Reviewing a nanobody against a helical CTLA-4 binder, one substitution at a time

The target is a synthetic, all-helical protein built to bind CTLA-4, the immune checkpoint receptor. The binder is a nanobody, numbered sequentially along the chain shown. No laboratory binding measurements stand behind this review: the structures and the outcomes are all computed.

Target sequence: SGSGNNLEEEVHKLLWELSEIYHHHDHEASHEALRRALEVLKQLLEHNNLEQAVTLVSIAVHVAVRVNDEHVIRELRHFLRRLLKQVKEHNNNKLALLVMSVKMQLDRT
Starting nanobody: QVQLQESGGGLVQAGGSLRLSCAASGNVDGILQMGWYRQAPGKEREFVAAIFFDGSPNYADSVKGRFTISRDNAKNTVYLQMNSLKPEDTAVYYCASDFTEYWGQGTQVTVSS

Structure prediction before any mutation:
Amino acid sequence: SGSGNNLEEEVHKLLWELSEIYHHHDHEASHEALRRALEVLKQLLEHNNLEQAVTLVSIAVHVAVRVNDEHVIRELRHFLRRLLKQVKEHNNNKLALLVMSVKMQLDRT
Amino acid sequence: QVQLQESGGGLVQAGGSLRLSCAASGNVDGILQMGWYRQAPGKEREFVAAIFFDGSPNYADSVKGRFTISRDNAKNTVYLQMNSLKPEDTAVYYCASDFTEYWGQGTQVTVSS
Repeated sequence: SGSGNNLEEEVHKLLWELSEIYHHHDHEASHEALRRALEVLKQLLEHNNLEQAVTLVSIAVHVAVRVNDEHVIRELRHFLRRLLKQVKEHNNNKLALLVMSVKMQLDRT
Repeated sequence: QVQLQESGGGLVQAGGSLRLSCAASGNVDGILQMGWYRQAPGKEREFVAAIFFDGSPNYADSVKGRFTISRDNAKNTVYLQMNSLKPEDTAVYYCASDFTEYWGQGTQVTVSS
């Protein structure tokens, strides 16, 4: 439906925006994009869009750490715990390894 | 640990094409993203292209429309198809995994006019 396509399009847009911020070091725009990413990640989890959640959270973690957005880092740590639990409940072992990889990368900071 | 091995670099005339490969080995099951960076003499290493585990690609503006990144998940290998090459594309091209966590040794691409 149009509602489902809106979420997918927003994920695509954020992936583009966060990647541009990461590679061009645009710290000012990063905090707003990160807050939007947190909202979209919440929706992805609610809709069980787990692959998209892993993709988006992976770039969000790298941007948040680079700009040292401590609030977003804290929220991403909480989100990753919830994401891992939900991925394991669906017996998706490959995706669980990917989530653990993101958690390890975040924990190194 | 992840080990990355680039191949496919070389000398090519302007307007030509090259295809770079990057094979990943080691703990490959947790790789979120693989990508290409390049460094010309006297310049900083710059982003070229990246691809996420789900196939979502991203490109630097300077290579859009000319370069294509792709992934063969079965081989844990990422490819960079470089078309319409220009002398300013001359650089050492580095494969990286999970943004900049792991690096390959680099492969030289030289584009002559």

In the starting model, all three binder loops lay across a surface formed by the target's helices. In the first loop, L32 packed against target residues S58, L98, S101 and V102, while the backbone of G30 hydrogen-bonded to S101. In the second, F53 sat among E51, V54, T55, L95 and L98, with F52 beside it on T55 and I59. D54 hydrogen-bonded to T55, and N58 to S19. In the third, F99 packed on Y22, S58, I59 and H62, D98 hydrogen-bonded to Q105, and E101 formed a salt bridge with R108. Binder framework residues Y37 and F47 both rested on H23. One blemish was D61, a framework acid close to the target's E20, which carries the same charge.

The first round paired L32I in the first loop with D98N in the third. The variant was predicted to bind about as well as the starting design, which remained the current lead. I32 kept its packing on S58, L98 and V102 but lost S101. N98 gave up the hydrogen bond to Q105 and made only faint contact with S101 and Q105. Isoleucine is as greasy as leucine and similar in size, which probably explains why the site tolerated it.

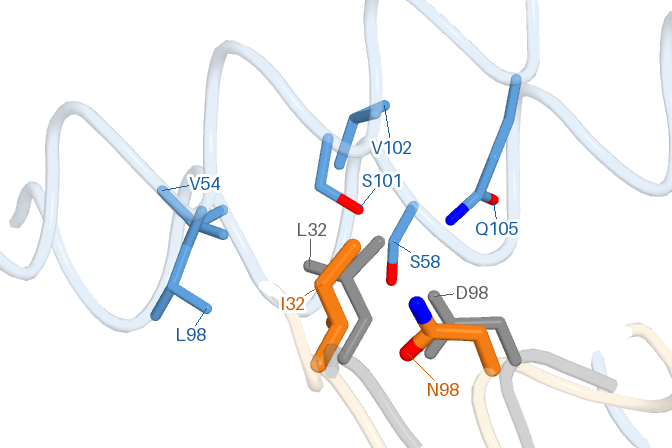
Close-up of L32I and D98N, old side chains gray and new ones orange, with target residues V54, S58, L98, S101, V102 and Q105 in blue. Only one of the repeated predictions is pictured each time, with dashes for its possible hydrogen bonds; the description keeps to bonds found in a majority of the models.

Next came D29G in the first loop with F53Y in the second. This was a far poorer predicted binder, and the lead was kept. D29 had only grazed L97 and L98, and G29 still grazed L98. The larger change was at position 53, where F53 had touched five target residues and Y53 packed only on K94 and L98. The added hydroxyl may have suited this mostly greasy pocket badly. The hydrogen bonds from D54 to T55 and from D98 to Q105 also disappeared, although N58 gained packing on W16.

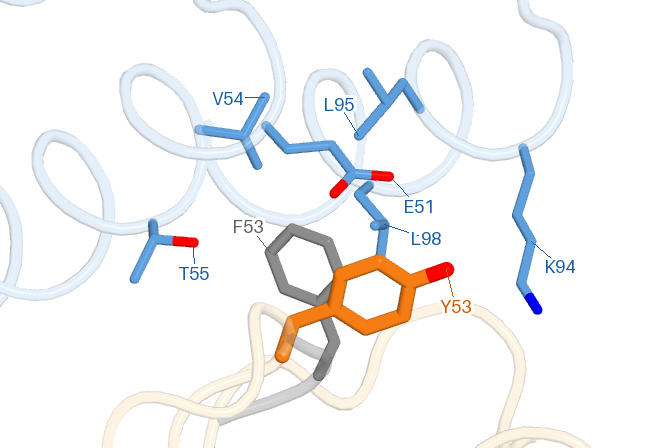
Close-up of F53Y, with target residues E51, V54, T55, K94, L95 and L98.

The third round changed two neighbors in the second loop, F53L and D54P. The pair was predicted to diminish binding severely, so neither was carried forward. The model could not place the variant reliably, so no new contacts can be described. What was at stake is clear: the packing of F53 in its pocket and the hydrogen bond from D54 to T55. Leucine has no aromatic ring, and proline's side chain cannot replace aspartate's hydrogen bond, so either loss may have contributed.

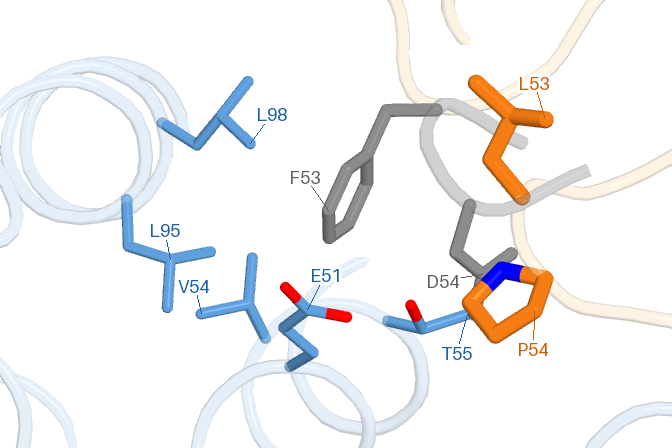
Close-up of F53L and D54P, with target residues E51, V54, T55, L95 and L98.

L32W and E101W were tried together in round four. The result was a much poorer predicted binder, and the current lead stood. Again the modelled placement was too uncertain to read contacts from. L32 had filled a space between S58, L98, S101 and V102, and E101 had paired with R108. Tryptophan is far bulkier than leucine and carries no charge to replace the glutamate's, so both positions are suspects.

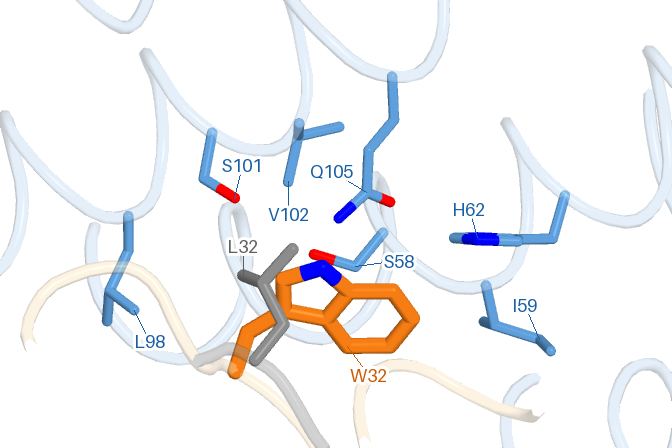
Close-up of L32W, with target residues S58, H62, I59, L98, S101, V102 and Q105.

Round five combined L32F with Y59E, at the end of the second loop. Predicted binding fell a long way, and both substitutions were dropped. F32 still packed on S58, S101 and V102, but it reached H62 and Q105 instead of L98. Y59 had brushed E20, whereas E59 brushed W16. The hydrogen bond from D98 to Q105 was lost too. The larger ring at position 32 may have been too big to keep leucine's fit against L98, though Y59E could equally share the blame.

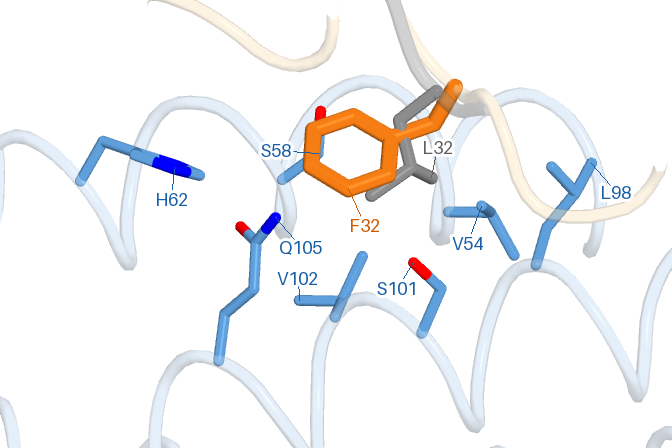
Close-up of L32F, with target residues V54, S58, H62, L98, S101, V102 and Q105.

I31V and F99Y followed, one in the first loop and one in the third. The variant was a far poorer predicted binder, leaving the lead unchanged. V31 grazed L98 just as I31 had. Y99 kept all of F99's packing on Y22, S58, I59 and H62, and added a hydrogen bond to S58 and a backbone one to Y22. N58 also gained packing on W16, while D98 lost its bond to Q105. On paper that is a respectable interface, and the contacts do not explain so large a drop.

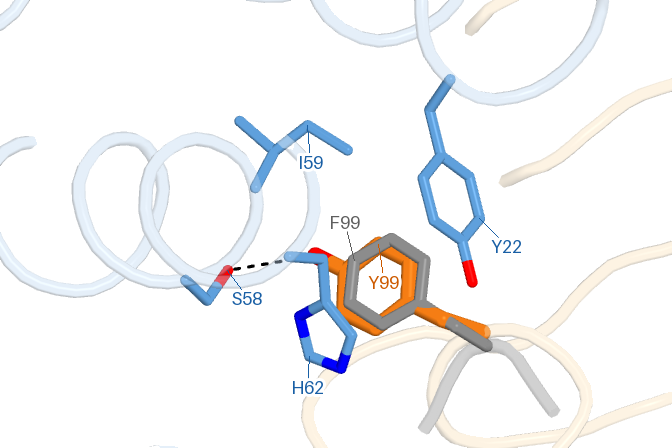
Close-up of F99Y, with target residues Y22, S58, I59 and H62.

In round seven F53Y returned, this time with T100S in the third loop. The outcome was again a steep predicted loss, and the lead held. Y53 behaved as before, packing on K94 and L98 and leaving E51, V54, T55 and L95. S100 lost the light touch T100 had made on Y22, and D98 again lost its bond to Q105. With two different partners, tyrosine at 53 gave the same contacts and a similar result, which points toward position 53 without proving it.

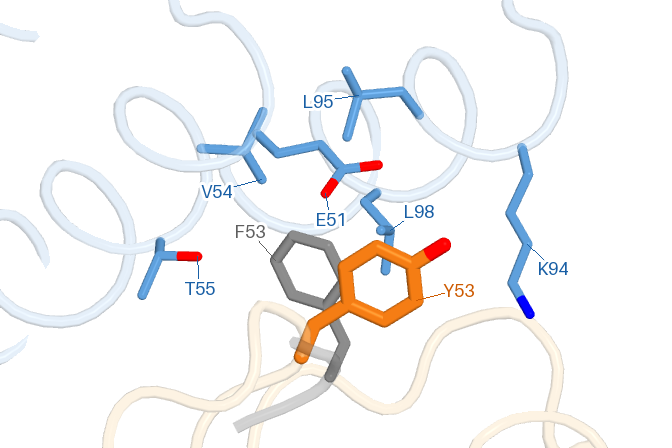
Close-up of F53Y, here tested with T100S, with target residues E51, V54, T55, K94, L95 and L98.

The eighth round joined I31Y to F53H. It was predicted to weaken binding greatly, and neither substitution was kept. The variant had no dependable placement, so its contacts are unknown. I31 had only skimmed L98, while F53 was deeply engaged. Histidine is more polar than phenylalanine, which may not have suited the greasy residues around position 53.

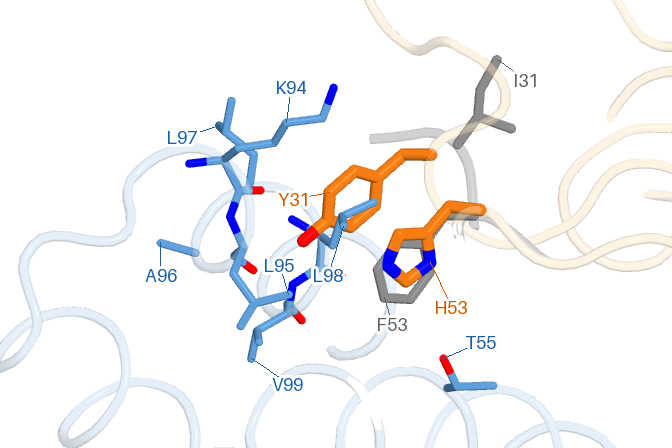
Close-up of I31Y and F53H, the variant laid onto the earlier design's pose, with target residues T55, K94, L95, A96, L97, L98 and V99.

Round nine tested L32S with D98K. The pair made a far poorer predicted binder, and the lead stayed put. S32 merely skimmed S58 and L98, losing leucine's packing there and on S101 and V102. K98 exchanged the hydrogen bond to Q105 for one to S101. Serine is small and polar, so it probably left the greasy patch around L98 and V102 poorly covered.

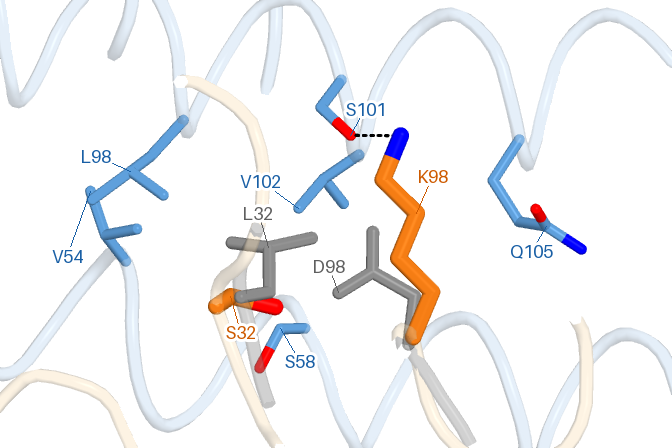
Close-up of L32S and D98K, with target residues V54, S58, L98, S101, V102 and Q105.

L32I came back in round ten, now with N58L in the second loop. This variant was a better predicted binder and became the current lead. I32 packed on L98, S101 and V102. L58 replaced N58's hydrogen bond to S19 with packing on L15 and S19, and D54 lost its packing on T55 while keeping its hydrogen bond. A greasy side chain beside L15 is a plausible reason for the gain. L32I had looked neutral alongside D98N, but the two substitutions here were never separated.

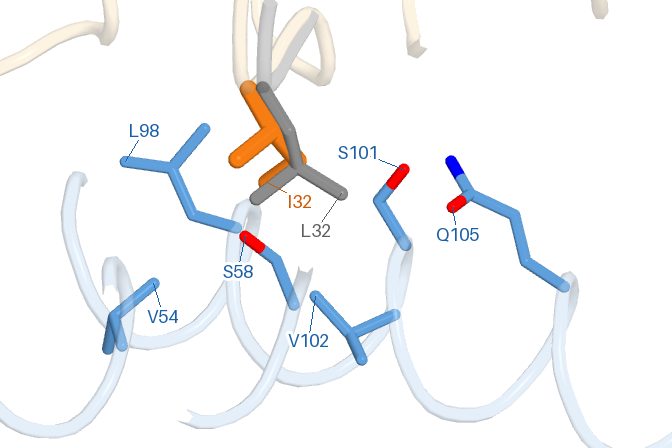
Close-up of L32I, here tested with N58L, with target residues V54, S58, L98, S101, V102 and Q105.

From that lead, round eleven tried L58F and E101K. Predicted binding dropped heavily, and both were set aside. F58 packed on L15 and S19 and added W16, and I32 regained S58. However, K101 put a positive charge near R108 where E101 had made a salt bridge, and D98 lost both its hydrogen bond and its packing on Q105. Repulsion between the like charges is a reasonable suspect, with L58F not cleared.

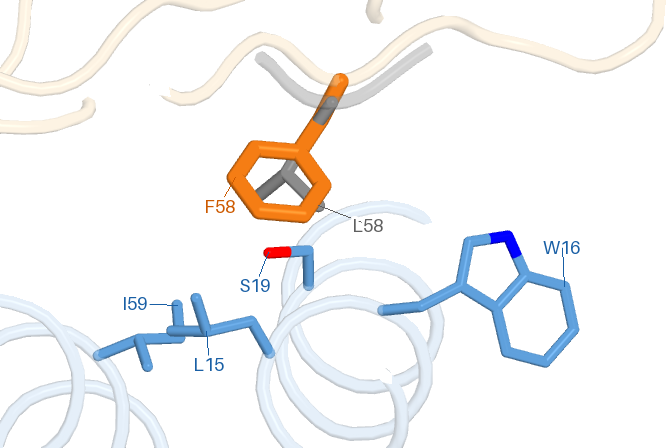
Close-up of L58F, with target residues L15, W16, S19 and I59.

Round twelve reversed position 32 with I32L and added F53K. The design became a far poorer predicted binder, and the lead was retained. No trustworthy placement emerged to show new contacts. Since leucine had occupied position 32 in the starting design, F53K is the likelier culprit: it put a charged side chain where an aromatic one had packed among V54, L95 and L98.

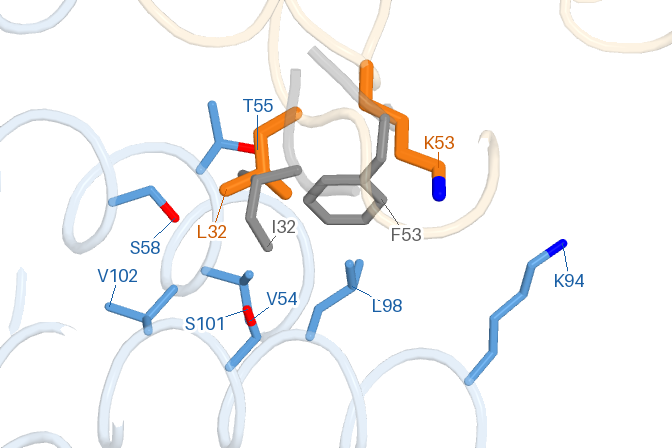
Close-up of I32L and F53K, with target residues V54, T55, S58, K94, L98, S101 and V102.

Q33R and P57T were the next pair, at the edges of the first and second loops. Together they were predicted to boost binding, and both joined the lead. Neither original residue had held a steady contact. R33 now grazed H23 and T57 grazed H12, while I32 regained packing on S58 and D54 on T55. These changes are modest, and the contacts alone do not show which substitution helped or why.

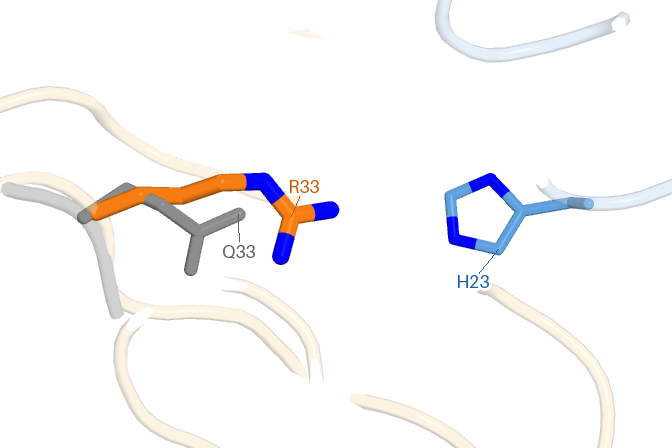
Close-up of Q33R, with target residue H23.

Round fourteen brought back D98N, now with T100G beside it in the third loop. The variant was a better predicted binder and became the new lead. N98 lost D98's hydrogen bond and packing on Q105, keeping only slight contact with S101 and Q105. G100 dropped T100's light touch on Y22. Direct contacts went down while the prediction improved, so the listed contacts do not explain the gain.

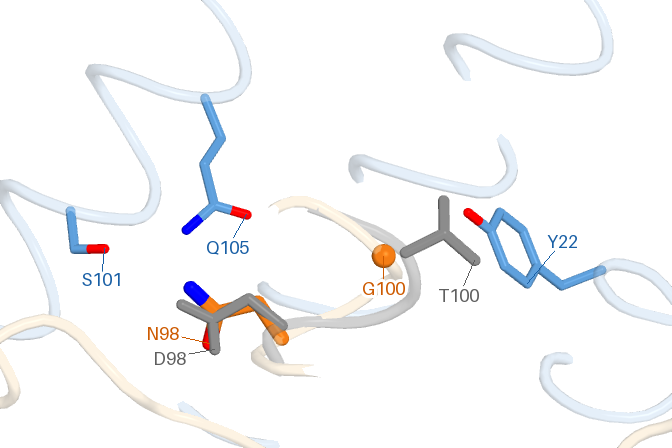
Close-up of D98N and T100G, with target residues Y22, S101 and Q105.

L58W and F99V came next. The result was a much poorer predicted binder, and the lead was unchanged. W58 held L15 and W16 and added H12, and F52 gained L15. V99 kept Y22, I59 and H62 but lost S58 and the backbone hydrogen bond to Y22. Also gone were the bond from G30 to S101, the one from D54 to T55, and F47's packing on H23. Valine is smaller than phenylalanine and has no ring, so it may have filled the site at 99 too thinly.

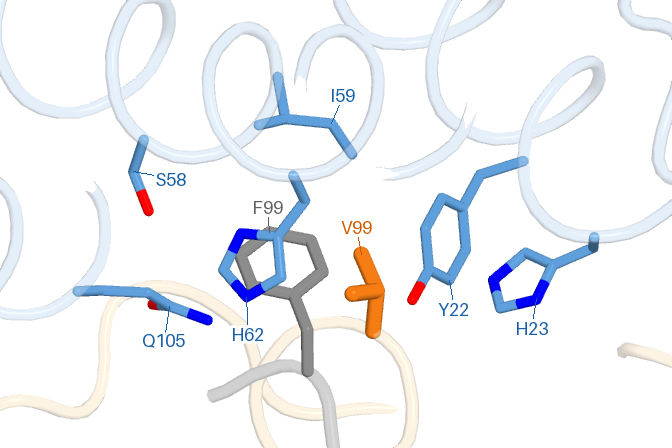
Close-up of F99V, with target residues Y22, H23, S58, I59, H62 and Q105.

Round sixteen paired I31L with F52I. It was predicted to diminish binding severely, and neither was adopted. The model gave no reliable placement, so the cause stays open. Before the change, I31 had skimmed L98 and F52 had packed on T55; isoleucine lacks the ring that phenylalanine offered there.

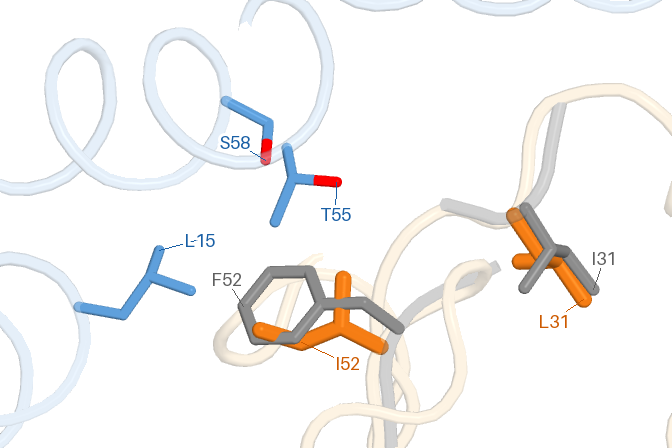
Close-up of I31L and F52I, with target residues L15, T55 and S58.

The strongest predicted design was therefore the lead from round fourteen, carrying L32I, Q33R, P57T, N58L, D98N and T100G. It is a far better predicted binder than the starting nanobody, with a confidently modelled interface, though whether it binds in reality is unknown.

Final nanobody: QVQLQESGGGLVQAGGSLRLSCAASGNVDGIIRMGWYRQAPGKEREFVAAIFFDGSTLYADSVKGRFTISRDNAKNTVYLQMNSLKPEDTAVYYCASNFGEYWGQGTQVTVSS

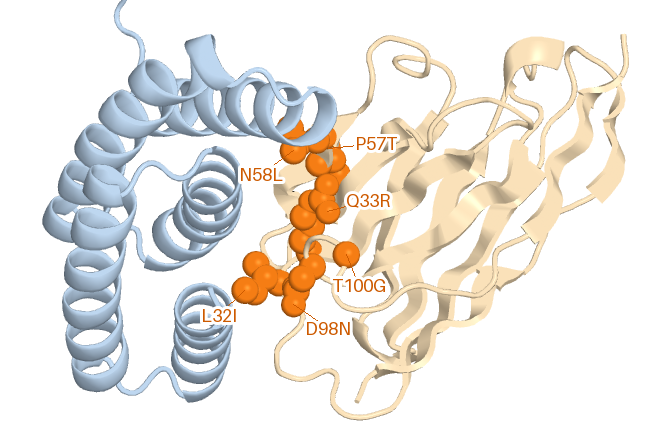
The whole final complex, target in pale blue and binder in pale orange, with side chains that differ from the start shown as orange spheres.

The predictions favor a binder that covers this target's helices with greasy and aromatic side chains. Position 53 carries the clearest lesson: phenylalanine fits among E51, V54, T55, L95 and L98, and every round that replaced it, with tyrosine, leucine, histidine or lysine, fared far worse, always with a partner substitution. F99 also looks worth keeping against Y22, S58, I59 and H62, since the tyrosine and valine rounds both failed, as does F52 on T55, though that rests on a single paired test.

Position 32 wants a medium-sized greasy side chain facing L98 and V102. Leucine and isoleucine both served, while rounds with serine, phenylalanine or tryptophan fell sharply. At position 58, leucine beside L15 and W16 came with a gain; phenylalanine and tryptophan there came with losses, but their partners may be to blame. D54 is best left to hydrogen-bond with T55, and an acid at 101 looks safer than lysine or tryptophan near R108.

Position 98 is more forgiving: asparagine was acceptable in both of its rounds despite losing the bond to Q105, whereas lysine appeared only in a failed pair. R33, T57 and G100 are reasonable to keep, but their separate contributions are unknown. Above all, the predictions advise against putting polar or charged groups into the F53 pocket, and against judging a substitution by its contacts alone.